Single-residue and combined edits to a nanobody against cystathionine beta-lyase

The target is cystathionine beta-lyase from Cytophagales, possibly a single domain of it: MIVVKKVSDIRDLDAGFTVREKVFVEEQRVPADAEYDIYDKTAHHYLATYNGEPVGAARWRKTEKGIKLERFAVLADYRNLQVGSALLQNVLEDVQTTYPEHLIYLHAQLPAVAFYSRHGFIKEGEIFSECAIDHYKMVYKA

The starting nanobody, numbered sequentially along the chain, is: QVQLVETGGGLVQPGGSLRLSCTASGFTVRKMIMTWYRQAPGKQRELVAVIWAGSDDTNYTDSVRGRFTISRDNTKNMVYLQMNSLKPEDTAVYYCNVIGRSSWGQGTQVTVSS

Here is the predicted structure of the unmutated complex.
């Protein structure tokens, strides 16, 4: 059973950061000082559990351009169980309720473009690199 | 390479105080979310305190709130845990780490006993 919750306590925060460490730092080799940043304090964090085990994390924050979705991570062993879809749907519901008029966007790694496209995002602009990983900006169109 | 060395543990009576130190090398503590964890005998390691990157903002578990204070000295690249009003249930090995990191130092033993 997949449960998605908005993080409100330190234990859930730690669980989400552990997922991000495993996916971004260990698996993808993102430098730790690029993965964790000053926005982690003020961003809105989400944790996904599968049968009670922490398996997914995400965050969003308000920027000058709109609402940026970031740090969507699912542990490798759980990527075929709809955890990513559940995370994204919960985040989109909260963002659309809180900021119904704001642009929702993200920077998708190339392998994830198809996933976000299936959930109403459209590529904008050219490929660019962050932390030596190629990305597209994608915007939510519904 | 990232190294974290915990010191300052010891034997203390209930109601006493200790200050733990964490010496970091291979990274800058100011840029990281730094944590203290503890592991009591027969229990899982638990998060105790967090100090956020780039600020002095902190978070604590309920069992230590108001008694423990996490801080850092960016000049010395060190993190501290000031522990006041110590209780027997605070007896544990204390570890400092970067949030989410799965490699651990040896820790420092805190024993609260009469």
């Amino acid at each position: 059973m997949i449960v998605v919750k908005k993080v409100s306590d330190i234990r859930d925060l730690d669980a989400g950061f552990t997922v991000r460490e495993k996916v971004f730092v260990e698996e993808q080799r993102v430098p730790a000082d690029a993965e964790y940043d000053i926005y982690d304090k003020t961003a809105h964090h989400y944790l996904a559990t599968y049968n009670g085990e922490p398996v997914g994390a995400a965050r969003w924050r308000k920027t000058e351009k709109g609402i940026k979705l970031e740090r969507f991570a699912v542990l490798a062993d759980y990527r075929n169980l709809q955890v990513g879809s559940a995370l994204l749907q919960n985040v989109l519901e909260d963002v659309q309720t809180t900021y119904p008029e704001h642009l929702i966007y993200l920077h998708a790694q190339l392998p994830a473009v198809a996933f976000y496209s299936r959930h109403g995002f459209i590529k904008e602009g050219e490929i660019f690199s962050e932390c030596a990983i190629d990305h597209y900006k994608m915007v939510y169109k519904a | 390479q990232v190294q974290l060395v915990e010191t300052g543990g010891g034997l203390v009576q209930p109601g006493g105080s200790l200050r733990l130190s964490c010496t970091a090398s291979g990274f800058t503590v100011r840029k990281m979310i730094m944590t203290w964890y503890r592991q009591a005998p027969g229990k899982q390691r638990e998060l105790v305190a967090v100090i956020w990157a780039g600020s002095d903002d902190t978070n604590y578990t309920d069992s230590v709130r108001g008694r423990f204070t996490i801080s850092r000295d960016n000049t010395k690249n060190m993190v501290y845990l000031q522990m006041n009003s110590l209780k027997p249930e605070d007896t544990a090995v204390y570890y400092c780490n970067v949030i989410g990191r799965s490699s651990w130092g040896q820790g420092t033993q805190v024993t609260v006993s009469s």

Every structure and every effect on binding described here is a computational prediction, not a measurement.

The first candidate makes the edit Trp52Tyr in CDR2, where the tryptophan rests against target Leu13, Phe17, Asp40 and Lys41. If this edit is made, the binder is predicted to bind worse. No reliable pose emerges, suggesting that tyrosine's smaller ring cannot cover the same patch. The starting design remains the current lead.

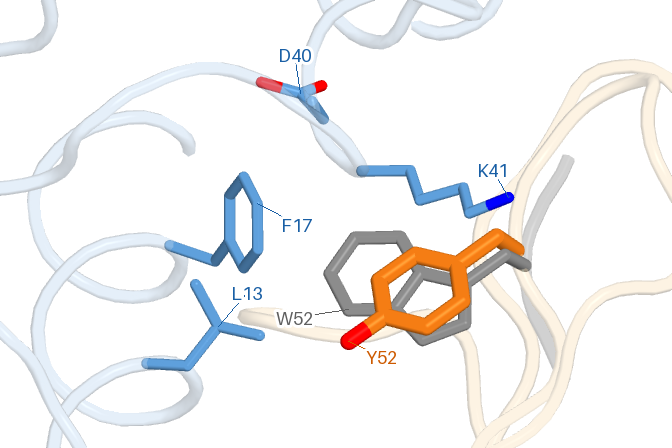
Trp52Tyr beside target Leu13, Phe17, Asp40 and Lys41, with the old side chain gray, the new one orange and target residues blue. Each close-up shows one of several predicted models, with close polar atoms joined by dashes; the text goes by what most predictions agree on, which may be fewer bonds.

The next candidate pairs Trp52Tyr with Ser102His, replacing a CDR3 serine that hydrogen-bonds to target Glu26. The pair is predicted to underperform the current lead. The pose is again uncertain, and since Trp52Tyr does this alone, the histidine's own effect is unknown.

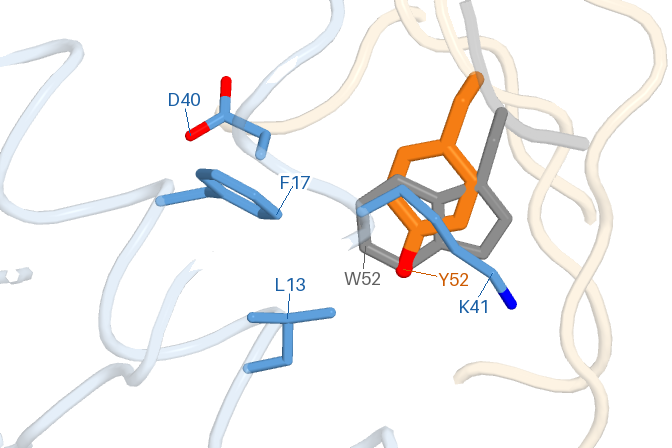
Trp52Tyr with target Leu13, Phe17, Asp40 and Lys41.

Thr28Asn alters a CDR1 residue with no consistent target contact. With it in place, modelled binding is about the same. Asparagine finds no steady partner either, as expected for a position outside the interface, and the edit is not kept.

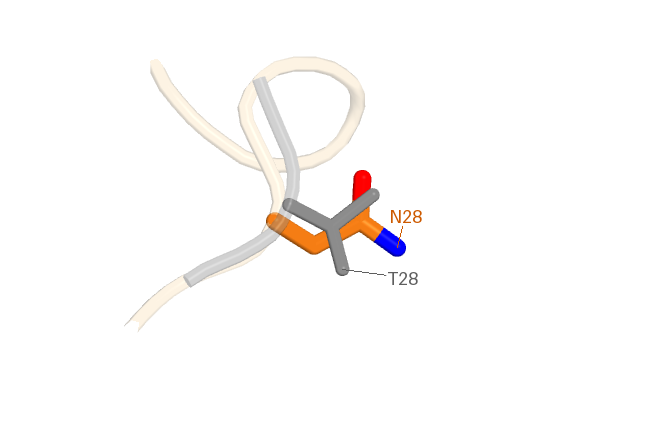
Thr28Asn, with no target residue close enough to draw.

Ile33Leu, Gly100Asn and Arg101His come together. In CDR1, Ile33 lies against target Phe17 and Asp40; in CDR3, Gly100 grazes target Asp14, Phe17, Thr18 and Glu21, and Arg101 brushes Glu21. If all three edits are made, predicted binding weakens. The binder has no dependable placement, and this candidate cannot show which edit is responsible.

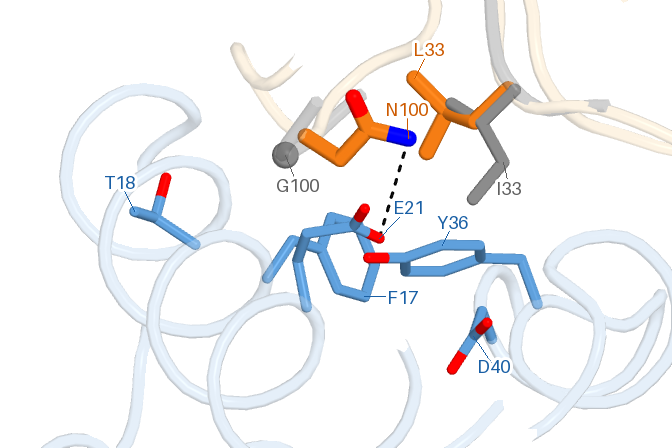
Gly100Asn and Ile33Leu with target Phe17, Thr18, Glu21, Tyr36 and Asp40.

Gly100Asn is then tried alone, at the glycine that skims the target helix from Asp14 to Glu21. It is predicted to fall short of the current lead. This edit suffices to unsettle the pose, perhaps because a side chain crowds the helix or the loop needs glycine's backbone freedom.

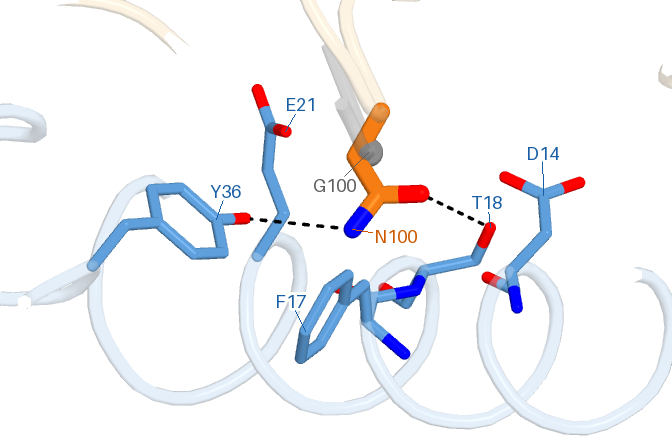
Gly100Asn with target Asp14, Phe17, Thr18, Glu21 and Tyr36.

Another candidate combines Ile33His, Ser55Gly and Ile99Leu. Ile33 touches target Phe17 and Asp40, Ser55 in CDR2 has no steady partner, and Ile99 in CDR3 sits against target Asp14 and Phe17. With these in place, the binder is expected to bind far better, and it becomes the current lead. His33 keeps the old contacts, reaches target Tyr36 and hydrogen-bonds to Asp40, while Leu99 packs as isoleucine did and Gly55 stays clear. A ring that can both meet aromatic neighbours and bond to a carboxylate is the likeliest explanation, though no edit is isolated.

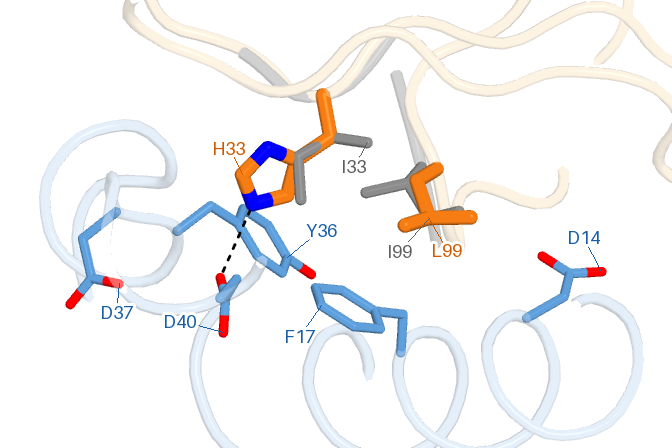
Ile33His and Ile99Leu with target Asp14, Phe17, Tyr36, Asp37 and Asp40.

Met32Leu and Ser102Asn follow. Met32 in CDR1 lies on target Ala32, Asp33 and Tyr36, while Ser102 now has no consistent contact. If both edits are made, predicted binding improves, and this candidate becomes the current lead. Leu32 keeps Ala32 and Asp33 but leaves Tyr36, and Asn102 has no steady partner. The contacts do not explain the gain, though leucine's lower flexibility may help.

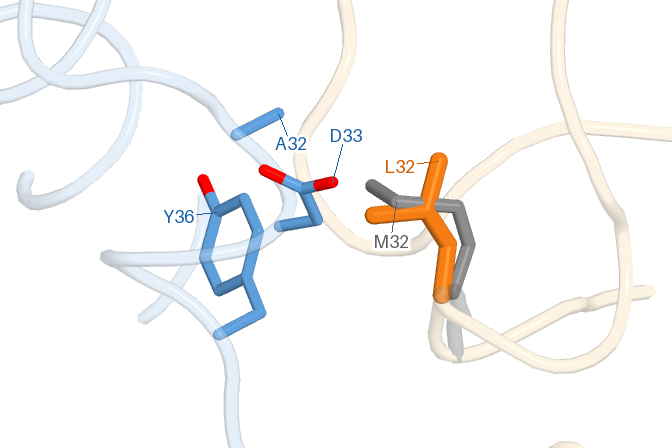
Met32Leu with target Ala32, Asp33 and Tyr36.

Asp57Thr replaces a CDR2 aspartate that forms a salt bridge with target Lys41. It is predicted roughly to match the current lead, and is not adopted. Threonine only brushes the lysine, so the bridge seems to contribute little, as is common for exposed charge pairs.

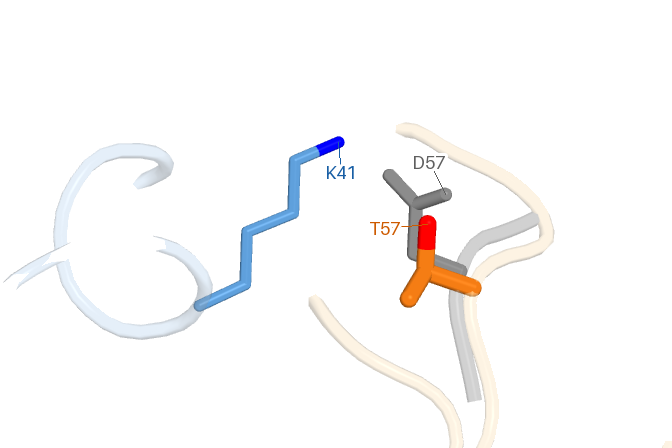
Asp57Thr with target Lys41.

Leu32Tyr is paired with Asn102Thr. The leucine rests on target Ala32 and Asp33, and the asparagine has no regular contact. With the pair in place, modelled binding is worse. Tyr32 touches the same residues, Thr102 hydrogen-bonds to target Glu26, and His33 gains a bond to the backbone of target Asp37. These additions do not explain the decline; the bulkier tyrosine may fit less comfortably.

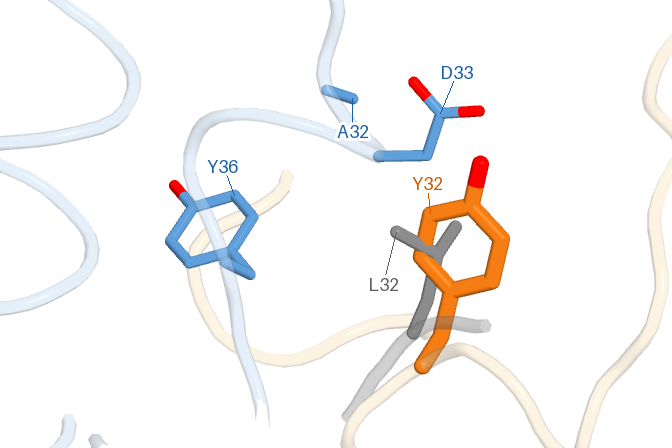
Leu32Tyr with target Ala32, Asp33 and Tyr36.

Leu32Tyr next accompanies Gly100Asp, changing both the leucine on target Ala32 and Asp33 and the glycine beside the Asp14 to Glu21 helix. If these edits are made, the binder is predicted to bind far worse. No trustworthy pose is found. Aspartate would bring bulk and negative charge near target Asp14 and Glu21, a plausible cause, although the tyrosine may contribute.

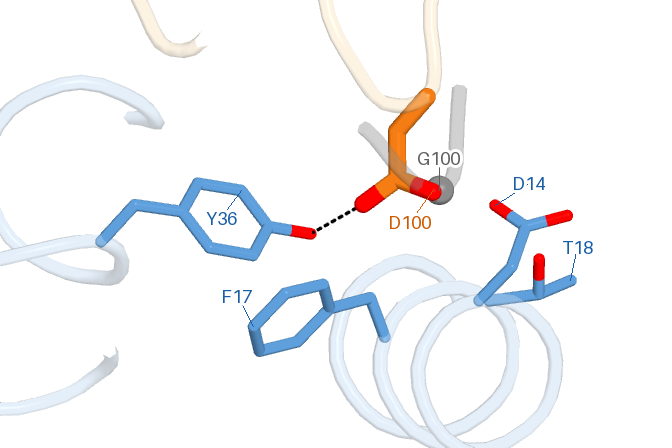
Gly100Asp with target Asp14, Phe17, Thr18 and Tyr36.

A further candidate joins Leu32Tyr to Trp52Phe. In the current lead, Leu32 meets target Ala32 and Asp33, and Trp52 meets target Leu13, Asp40 and Lys41. The combination is predicted to underperform by a wide margin. Tyr32 loses Ala32 and Phe52 loses Asp40. Leu99 gains target Leu13, but His33 leaves target Tyr36, and Arg101 loses the salt bridge it makes to target Glu21 in the current lead. Such scattered changes suggest that the whole binder shifts.

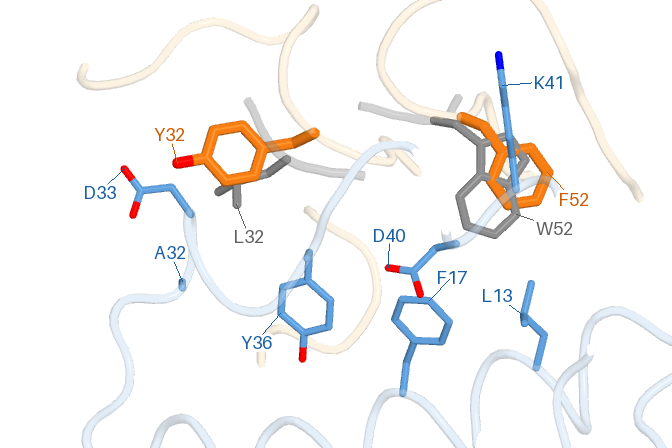
Trp52Phe and Leu32Tyr with target Leu13, Phe17, Ala32, Asp33, Tyr36, Asp40 and Lys41.

Trp52Gln alone replaces the ring lying on target Leu13, Asp40 and Lys41. With glutamine there, computed binding is far weaker. The model cannot place the binder with confidence, probably because a flexible polar chain lacks tryptophan's broad packing face.

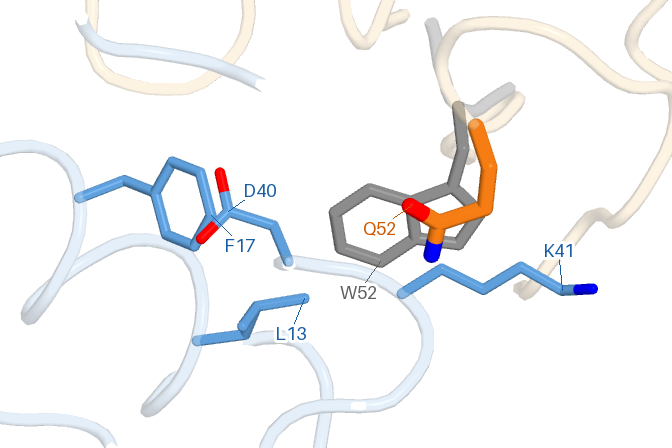
Trp52Gln with target Leu13, Phe17, Asp40 and Lys41.

Lys31Asn is combined with the reversions His33Ile and Leu99Ile. Lys31 in CDR1 leans on target Asp33, His33 meets target Phe17 and Tyr36 and bonds to Asp40, and Leu99 touches Phe17. If all three edits are made, predicted binding drops sharply. Asn31 only grazes target Asp33 and Tyr36, Ile33 loses Tyr36 and the hydrogen bond, and the Arg101 salt bridge disappears, although Ile99 adds target Asp14. This supports a role for His33 without separating it from the other edits.

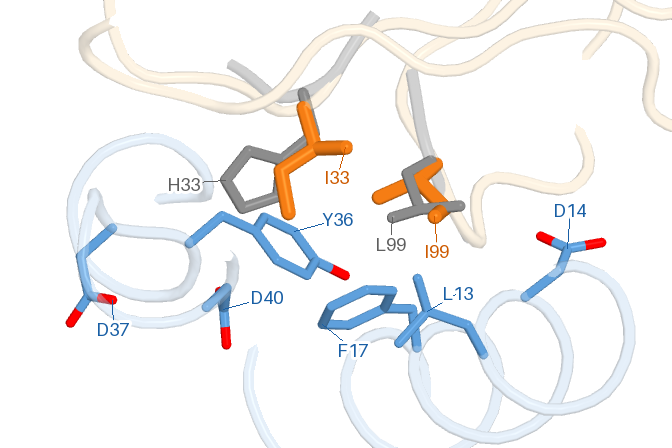
His33Ile and Leu99Ile with target Leu13, Asp14, Phe17, Tyr36, Asp37 and Asp40.

Ala53Lys changes a CDR2 alanine that makes only slight contact with target Ile38. It is predicted to outperform the current lead, and takes its place. Lys53 hydrogen-bonds to the backbone of target Asp33 and Tyr36 and lies against Asp37. Its length apparently lets it reach backbone carbonyls that alanine cannot, and its positive charge should suit this acidic stretch.

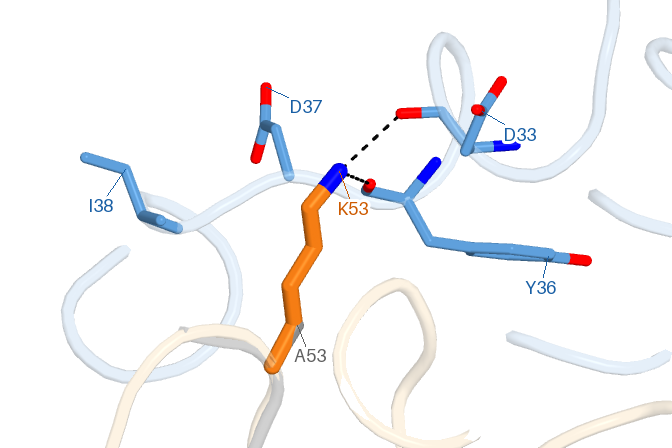
Ala53Lys with target Asp33, Tyr36, Asp37 and Ile38.

Trp52Asp replaces the tryptophan, which now spans target Leu13, Phe17, Asp40 and Lys41. With aspartate in place, the binder is expected to bind far worse. No reliable pose results. As with every other replacement here, lost packing area is the probable cause, and repulsion from target Asp40 may add to it.

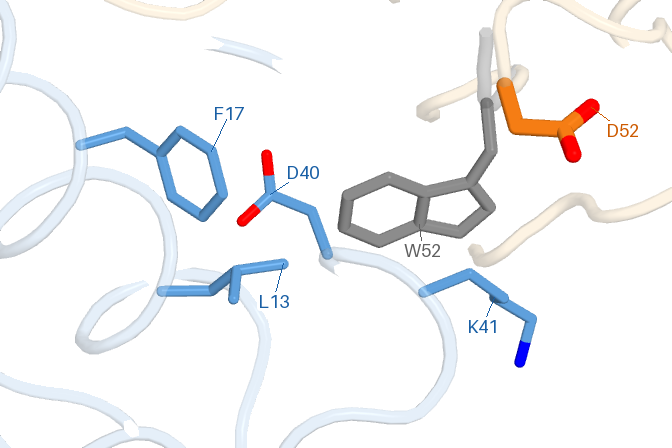
Trp52Asp, laid onto the earlier design's pose, with target Leu13, Phe17, Asp40 and Lys41.

His33Arg, Asn59Asp and Gly100Leu are tried together. His33 bonds to target Asp40 beside Phe17 and Tyr36, Asn59 in CDR2 brushes target Ile10, and Gly100 skims the Asp14 to Glu21 helix. If these edits are made, predicted binding is far worse. Arg33 keeps Phe17 but trades Tyr36 and Asp40 for a salt bridge to target Asp14. Asp59 packs against Ile10 and pairs with target Lys41, and Leu100 settles on Asp14 and Phe17. Meanwhile Leu99 loses Phe17 and Arg101 loses its bridge to Glu21. The new contacts seem to displace more valuable ones.

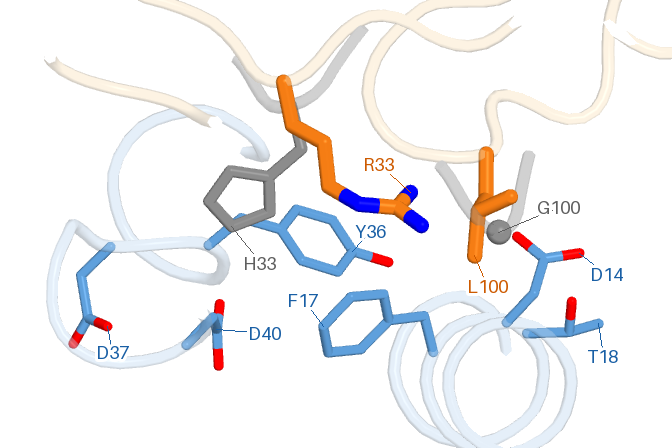
His33Arg and Gly100Leu with target Asp14, Phe17, Thr18, Tyr36, Asp37 and Asp40.

The best design overall carries Met32Leu, Ile33His, Ala53Lys, Ser55Gly, Ile99Leu and Ser102Asn. It has a confidently modelled interface and is predicted to bind far better than the start. Its sequence is: QVQLVETGGGLVQPGGSLRLSCTASGFTVRKLHMTWYRQAPGKQRELVAVIWKGGDDTNYTDSVRGRFTISRDNTKNMVYLQMNSLKPEDTAVYYCNVLGRNSWGQGTQVTVSS

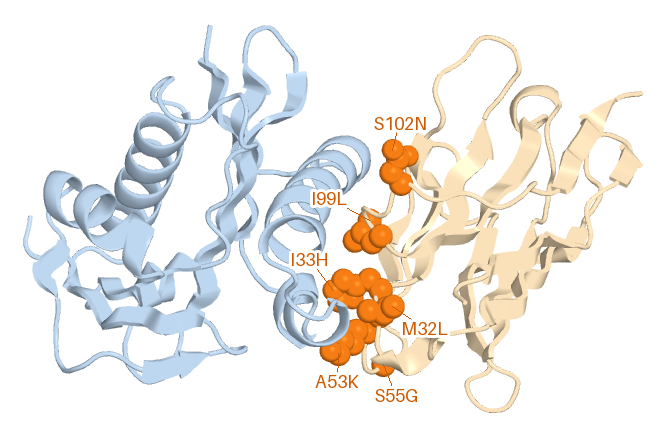
The whole final complex, with the target pale blue, the binder pale orange and side chains that differ from the start as orange spheres.

On this largely helical, acidic surface, the predictions favor tryptophan at binder position 52, covering target Leu13, Phe17, Asp40 and Lys41, and lysine at 53, reaching the target backbone at Asp33 and Tyr36. They also favor histidine at 33, bonded to target Asp40, and leucine at 32 and 99, though these were only tested alongside other edits. Binder Lys31 rests on target Asp33, and Arg101 pairs with target Glu21. The untested binder residues Tyr37, Leu47 and Val50 complete the interface, the first hydrogen-bonding to target Asp14 and the others offering aliphatic packing to Ile10. Binder positions 28 and 57 each tolerate the one polar replacement tried.

The predictions disfavor smaller side chains at binder position 52, and every candidate with tyrosine at 32 or a replacement for Gly100 fares worse. Added salt bridges or hydrogen bonds are no guarantee of a predicted gain; the favored designs keep the packing around target Phe17 and Asp40 intact and build outward from it.